The target is a toxin from Alphaproteobacteria.

Target sequence: MTKLLRFTPAARADLAGIWNYTARHWDTQQADRYLEEVHGVCLALATGEMVSRPVDLRPGTRKARSGSHMVYVREGADTLDVIRILHQRQDVERHL

Starting nanobody, numbered sequentially along the chain: EVQLVESGGGLVQPGRSLTLSCAASGFTVSTNPMGWYRQAPGKQRELVAAIYSGKTVYADSVKGRFTISRDNAKNSIYLQMNSLRPEDTALYYCAAYPPRGPDDYWGQGTQVTVSS

Modelled complex:
């Protein structure tokens, strides 16, 4: 079942931070490509082509990897809400 | 200014084909995720197909019948719809997801009606 993809304000801030970090440490072209892949993972989750995994001790929250980041979502009947996009080394309990 | 302009909708008989076009301005389609959504009367808007990083994804209901494609020279995406069914009747929207923008962008939609 496909869903309407939505981003929370926190998730949009995460995307902007990832772009800025990547652009500063590499270049803007690599930053654009990295974010295209992150956004693409979100679209693949919305179609059901990519399968999310549960987040331990966080009922209703699911995750999927994109590069060095984890995408955290809430999957409703008709919507896929991207809650956060965190580096895989970040403490999810402090950021979720 | 970002604009997305859909075209190619119409009334067609079941089993026929139709090609939708979405012309983009104000950003480059080759470096942005793009997709097609549809909304049938009384239903929620749903993702039909998307293209990103040289990859494509499809709703199960359209796999094998619909093909999304990108023409970077024309800064456009397309949706080739084959073997159309009455349940494909909907308003079809083009959407773009620029990585740095504050919002997603949507076209105004093009109506596809599949009926005998």

The structures and binding effects described here are plausible, but all are computed rather than measured.

The first step substitutes A to H at position 59, in the binder's CDR2, and is predicted to weaken binding greatly. A59 rests against target T2, whereas the variant cannot be placed reliably on the target. The site may have little room for a ring. The starting design remains the reference, the best design so far, on which each step builds.

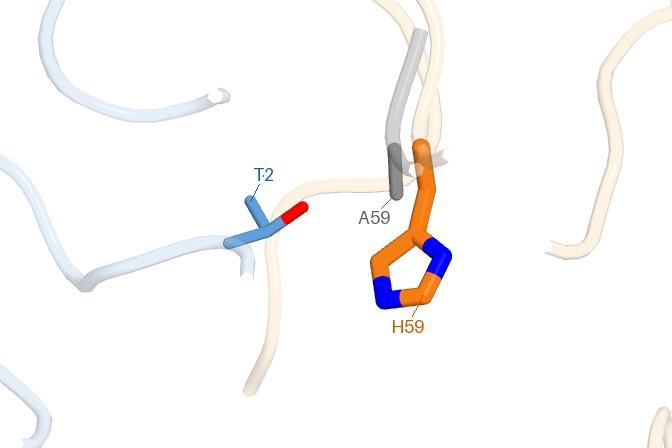
A to H at position 59 beside target T2, with the old side chain gray, the new one orange and the target blue. Only one of the repeated predictions is pictured each time, with dashes for its possible hydrogen bonds; the text follows the consensus of the predictions, so the two can differ.

Three CDR2 substitutions, Y to L at position 52, S to Y at position 53 and Y to N at position 58, together weaken predicted binding sharply. In the reference, Y52 lies against target G40, S53 hydrogen-bonds to target E36 and E37, and Y58 makes a backbone hydrogen bond with target E49. The variant's placement is uncertain, and no single substitution can be blamed.

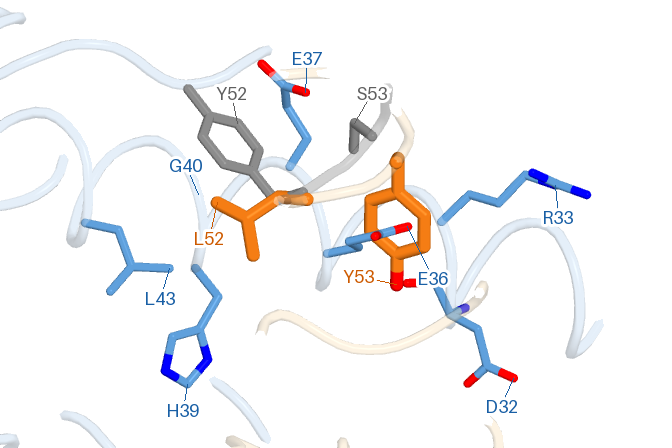
Y to L at position 52 and S to Y at position 53, overlaid on the reference pose near target E36, E37 and G40.

In CDR3, D to R at position 104 is predicted to weaken binding. D104 forms a salt bridge with target R12. The variant has no dependable model, but a second positive charge would probably turn that attraction into repulsion.

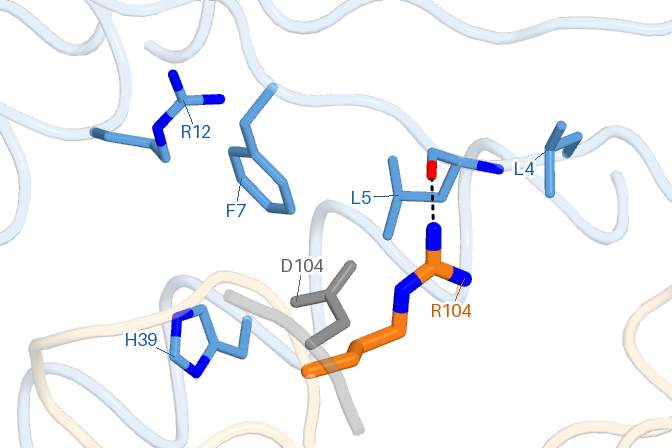
D to R at position 104, with target F7 and R12.

The next step combines T to S at position 31 in CDR1 with Y to F at position 97 and R to L at position 100 in CDR3, and predicted binding weakens. T31 only grazes target E36, while Y97 nestles against target L5, H39 and L43, and R100 against target W19. The new contacts are unresolved, though lost polarity in CDR3 is one possible cause.

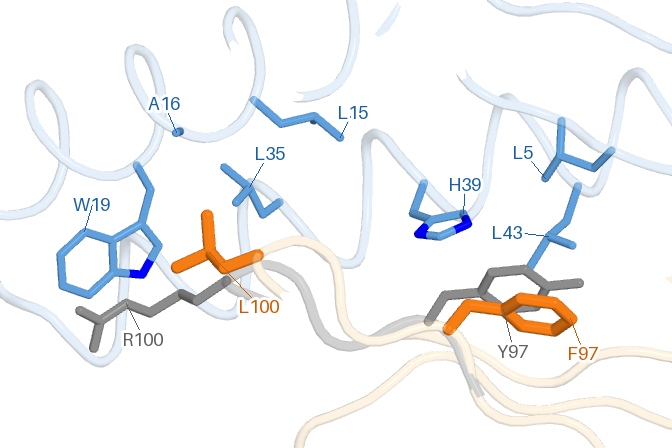
Y to F at position 97 and R to L at position 100, with target L5, W19, H39 and L43.

V to S at position 57, in CDR2, is predicted to strengthen binding. Valine only presses against target A44, T47 and E49, whereas serine hydrogen-bonds to T47 and E49, suggesting that this polar patch prefers a hydroxyl. Binder L47 also gains a backbone-to-backbone hydrogen bond with target K3 and contact with target A46. This variant becomes the reference.

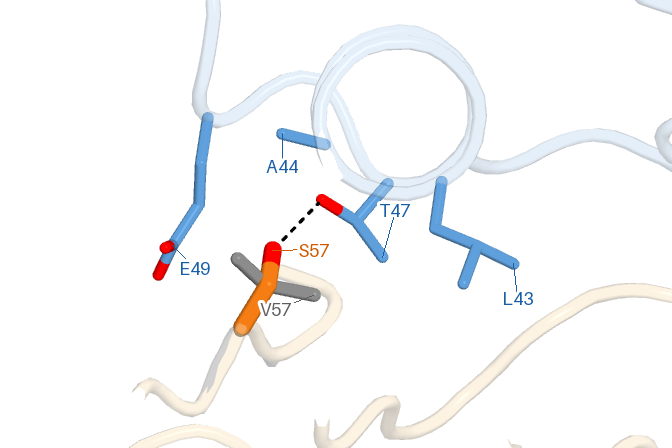
V to S at position 57, with target A44, T47 and E49.

R to N at position 100 leaves predicted binding about the same, so the reference is kept. Both side chains lie against target W19, but asparagine lacks the salt bridge that R100 now makes with target D32. That charge pair appears dispensable when the replacement is polar.

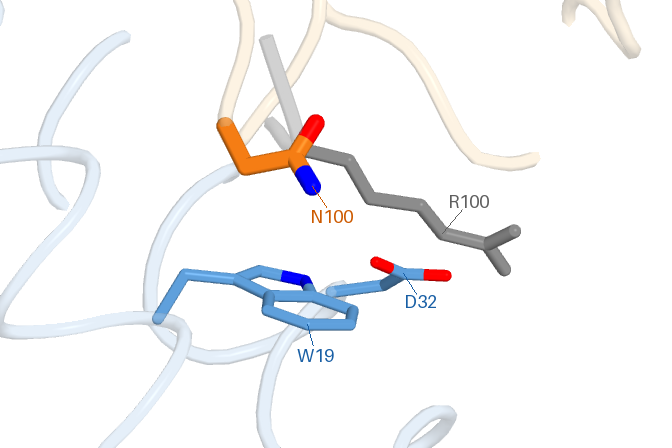
R to N at position 100, with target W19 and D32.

R to M at position 100 is predicted to weaken binding. Methionine likewise keeps target W19 and gives up the salt bridge, and binder P99 also loses contact with target D32. Comparison with asparagine suggests that a polar group suits this acidic neighborhood better than a hydrophobic one.

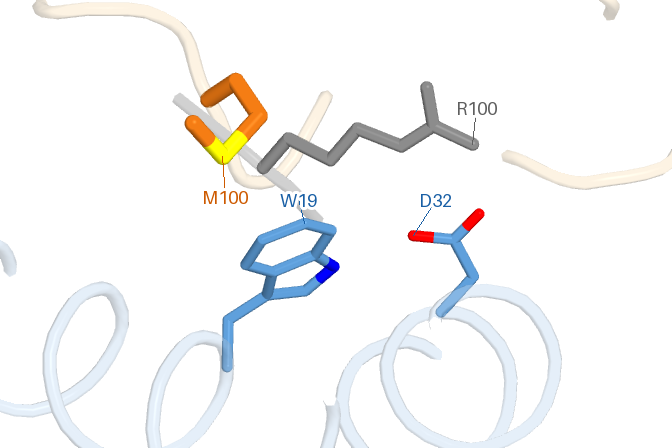
R to M at position 100, with target W19 and D32.

With S to T at position 57, predicted binding strengthens. Threonine retains the hydrogen bonds to target T47 and E49 and adds packing against target L43 and T47, presumably through its methyl group. This seems to outweigh losses elsewhere: binder L47 leaves target A46, and binder Y58 and K63 lose their bonds to target E49. T57 is carried forward.

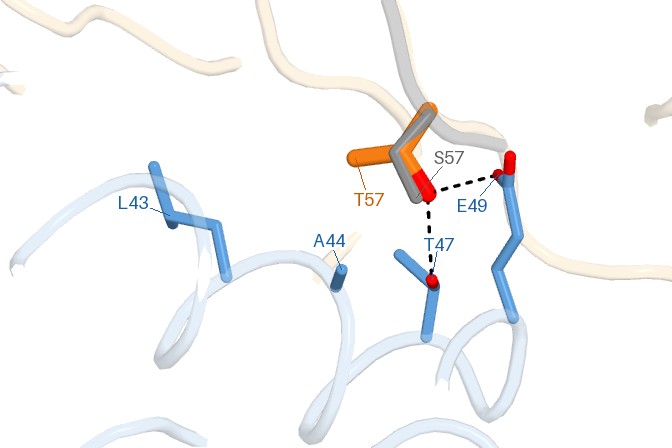
S to T at position 57, with target L43, T47 and E49.

A to L at position 59 is predicted to weaken binding greatly. Leucine reaches target M1 as well as T2, but the backbone hydrogen bond between binder L47 and target K3 disappears. As with histidine, extra bulk may displace the start of the target chain.

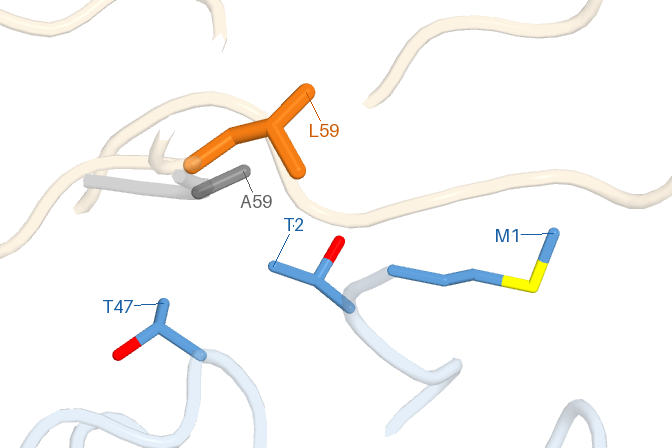
A to L at position 59, with target M1 and T2.

Combining T to I at position 31, Y to I at position 52 and A to L at position 59 brings a large predicted loss of binding. The original residues meet target E36 (faintly), G40 and T2, respectively, and the variant finds no convincing arrangement. L59 is harmful alone and could account for the result, leaving the isoleucines' effects unknown.

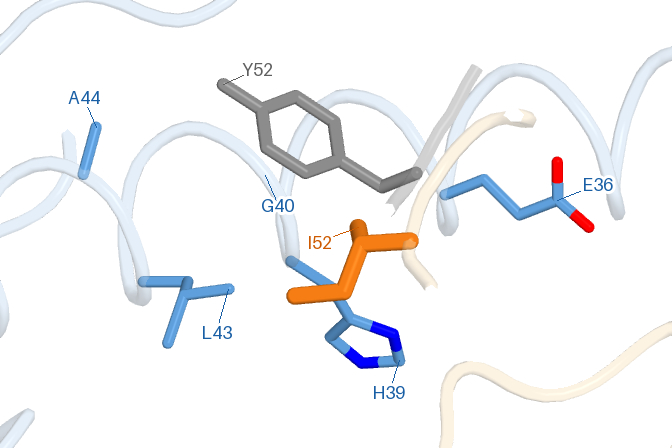
Y to I at position 52, with target H39, G40 and L43.

G to R at position 54, in CDR2, makes little difference to predicted binding. Neither residue holds a steady contact with the target, so the added charge apparently finds no partner. The reference keeps glycine.

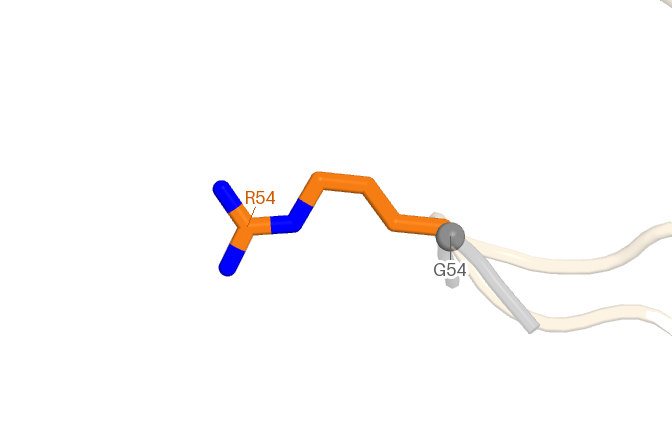
G to R at position 54, with no target residue near enough to draw.

S to R at position 53 is predicted to weaken binding severely. Serine sits against target E36, with a backbone hydrogen bond there and another hydrogen bond to target E37. Arginine might seem suited to these acids, but the variant cannot be positioned reliably. The site probably needs a small residue, which also fits the earlier combination containing Y53.

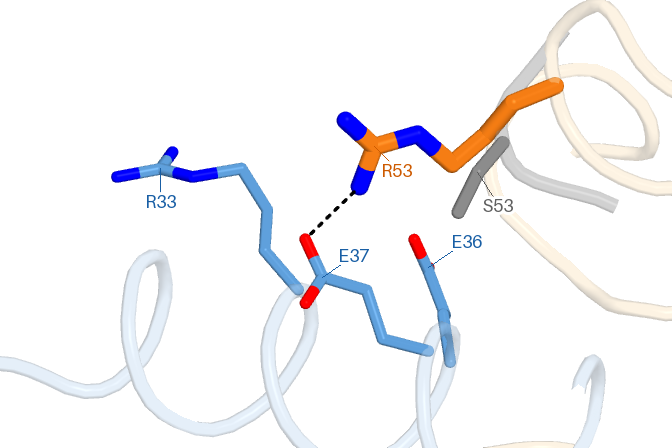
S to R at position 53, with target R33, E36 and E37.

Made alone, T to S at position 31 leaves predicted binding essentially unchanged and is not adopted. Both residues merely brush target E36. This points toward the CDR3 substitutions as the cause of the loss in the earlier step containing S31.

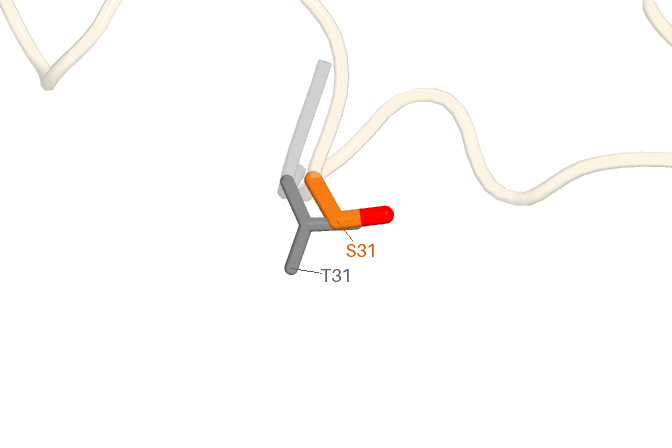
T to S at position 31, with no target residue within drawing range.

N to Y at position 32 in CDR1, joined by G to K at position 101 and D to S at position 103 in CDR3, is predicted to weaken binding greatly. Before and after, position 32 skims target E36 and position 103 skims target R12, while K101 adds only a faint contact with R12. These contacts do not explain the loss.

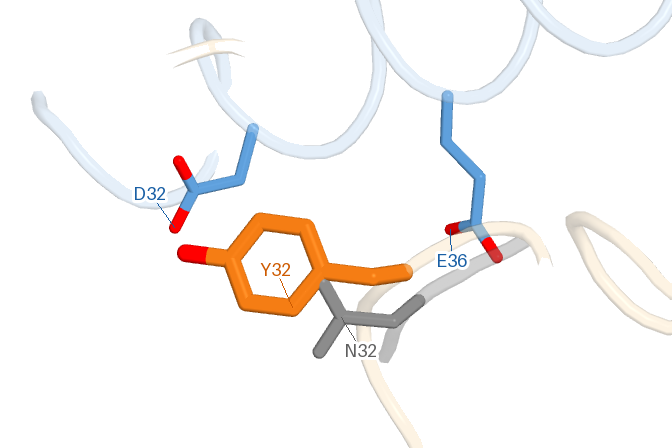
N to Y at binder position 32, with target D32 and E36.

Predicted binding holds steady with T to R at position 31. Like threonine, arginine scarcely reaches target E36 and forms no salt bridge, so this peripheral position seems tolerant. The reference stands.

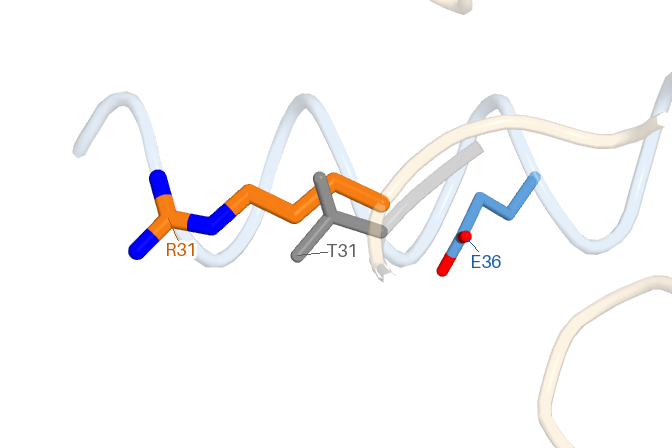
T to R at position 31, with target E36.

In CDR3, P to F at position 99 is predicted to weaken binding. Phenylalanine keeps proline's contacts with target D32 and L35 and adds target H39, while binder Y52 gains contact with target E36. The added contacts do not account for the result, though the large ring may fit awkwardly against the helix.

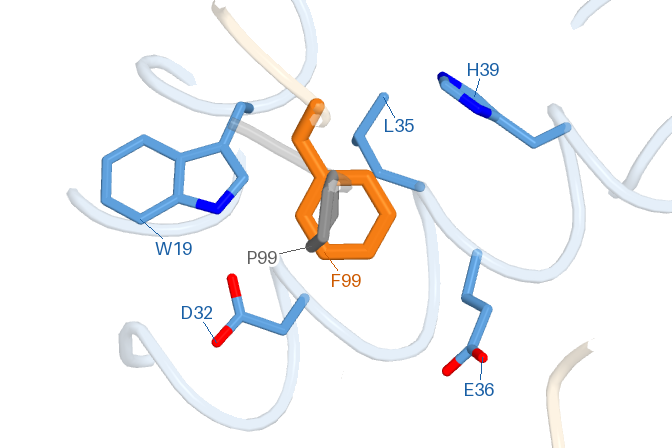
P to F at position 99, with target D32, L35 and H39.

Together, T to S at position 57, P to V at position 99 and D to Y at position 103 are predicted to strengthen binding. S57 keeps threonine's hydrogen bonds but loses its packing, V99 adds target E36 to proline's contacts, and Y103, like aspartate, hardly meets target R12. Binder Y58 and K63 regain their bonds to target E49, and binder R100 its salt bridge with target D32. These restored pairings may contribute, but no substitution can be credited alone. All three enter the reference.

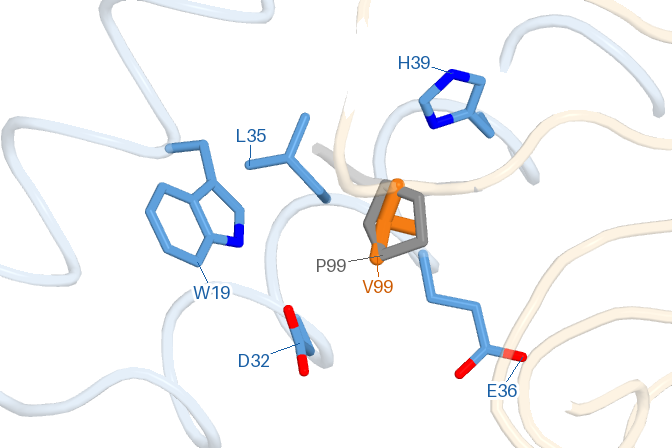
P to V at position 99, with target D32, L35 and E36.

T to N at position 31 and P to Q at position 33 in CDR1, with S to K at position 57, weaken predicted binding drastically. T31 is marginal, but P33 rests on target E36 and H39, and S57 bonds to target T47 and E49. No trustworthy complex emerges for the variant; longer side chains may crowd either close-fitting site.

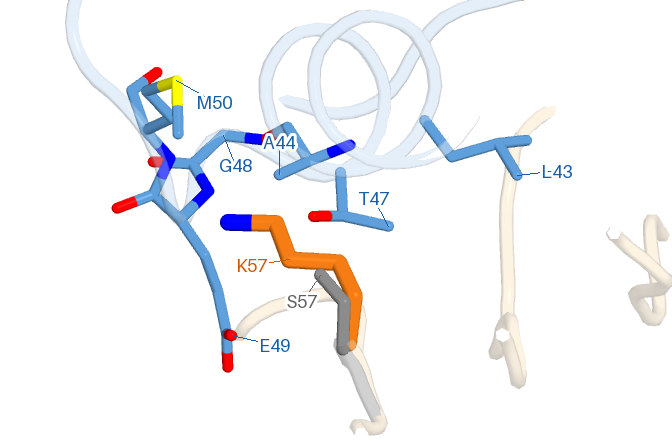
S to K at position 57, overlaid on the reference pose near target T47 and E49.

Y to H at position 58 has no clear effect on predicted binding and is not retained. The backbone hydrogen bond with target E49 gives way to glancing contacts with target T47 and E49, suggesting that this bond is not essential.

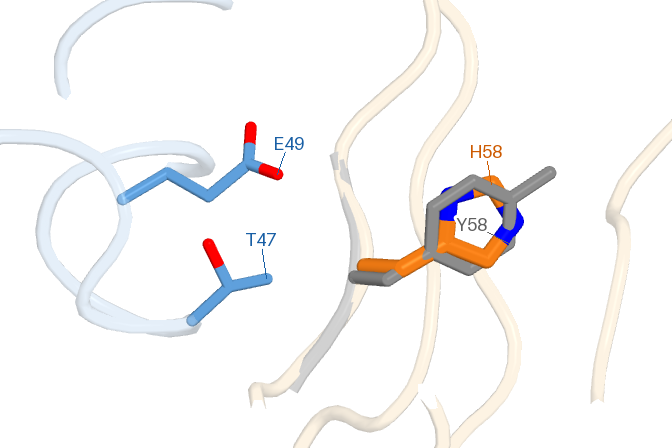
Y to H at position 58, with target T47 and E49.

The best design carries V to S at position 57, P to V at position 99 and D to Y at position 103. It has a confidently modelled interface and is predicted to bind far more strongly than the starting nanobody.

Final sequence: EVQLVESGGGLVQPGRSLTLSCAASGFTVSTNPMGWYRQAPGKQRELVAAIYSGKTSYADSVKGRFTISRDNAKNSIYLQMNSLRPEDTALYYCAAYPVRGPYDYWGQGTQVTVSS

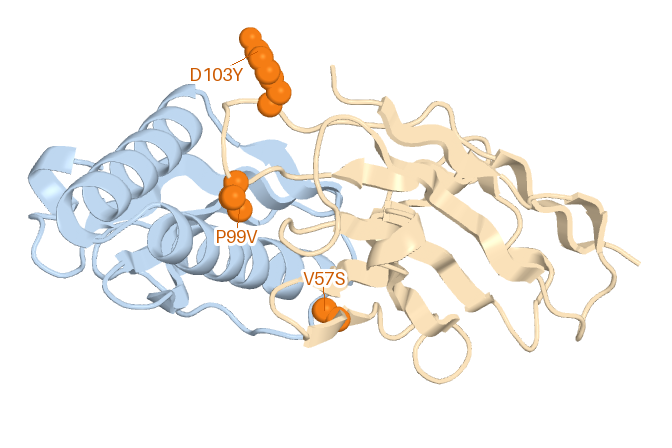
The whole final complex, with the target pale blue, the binder pale orange and the side chains that differ from the start as orange spheres.

The predictions favor a binder with a small hydroxyl side chain, serine or threonine, at position 57, facing target T47 and E49. They also favor keeping serine at position 53 beside target E36 and E37, and alanine at position 59 beside target T2. Binder P33, Y52 and Y97 cover the target helix around H39, G40 and L43, while framework residues Y37, L47 and W106 hold target K3 to L5.

In CDR3, the favored pattern is a compact residue such as valine or proline at position 99, a polar one at position 100 near target W19 and D32, and aspartate at position 104 opposite target R12. The predictions argue against bulk at positions 53, 59 and 99, a hydrophobic residue at 100 and a positive charge at 104. The single substitutions tried at positions 31, 54 and 58 are tolerated but bring no predicted gain.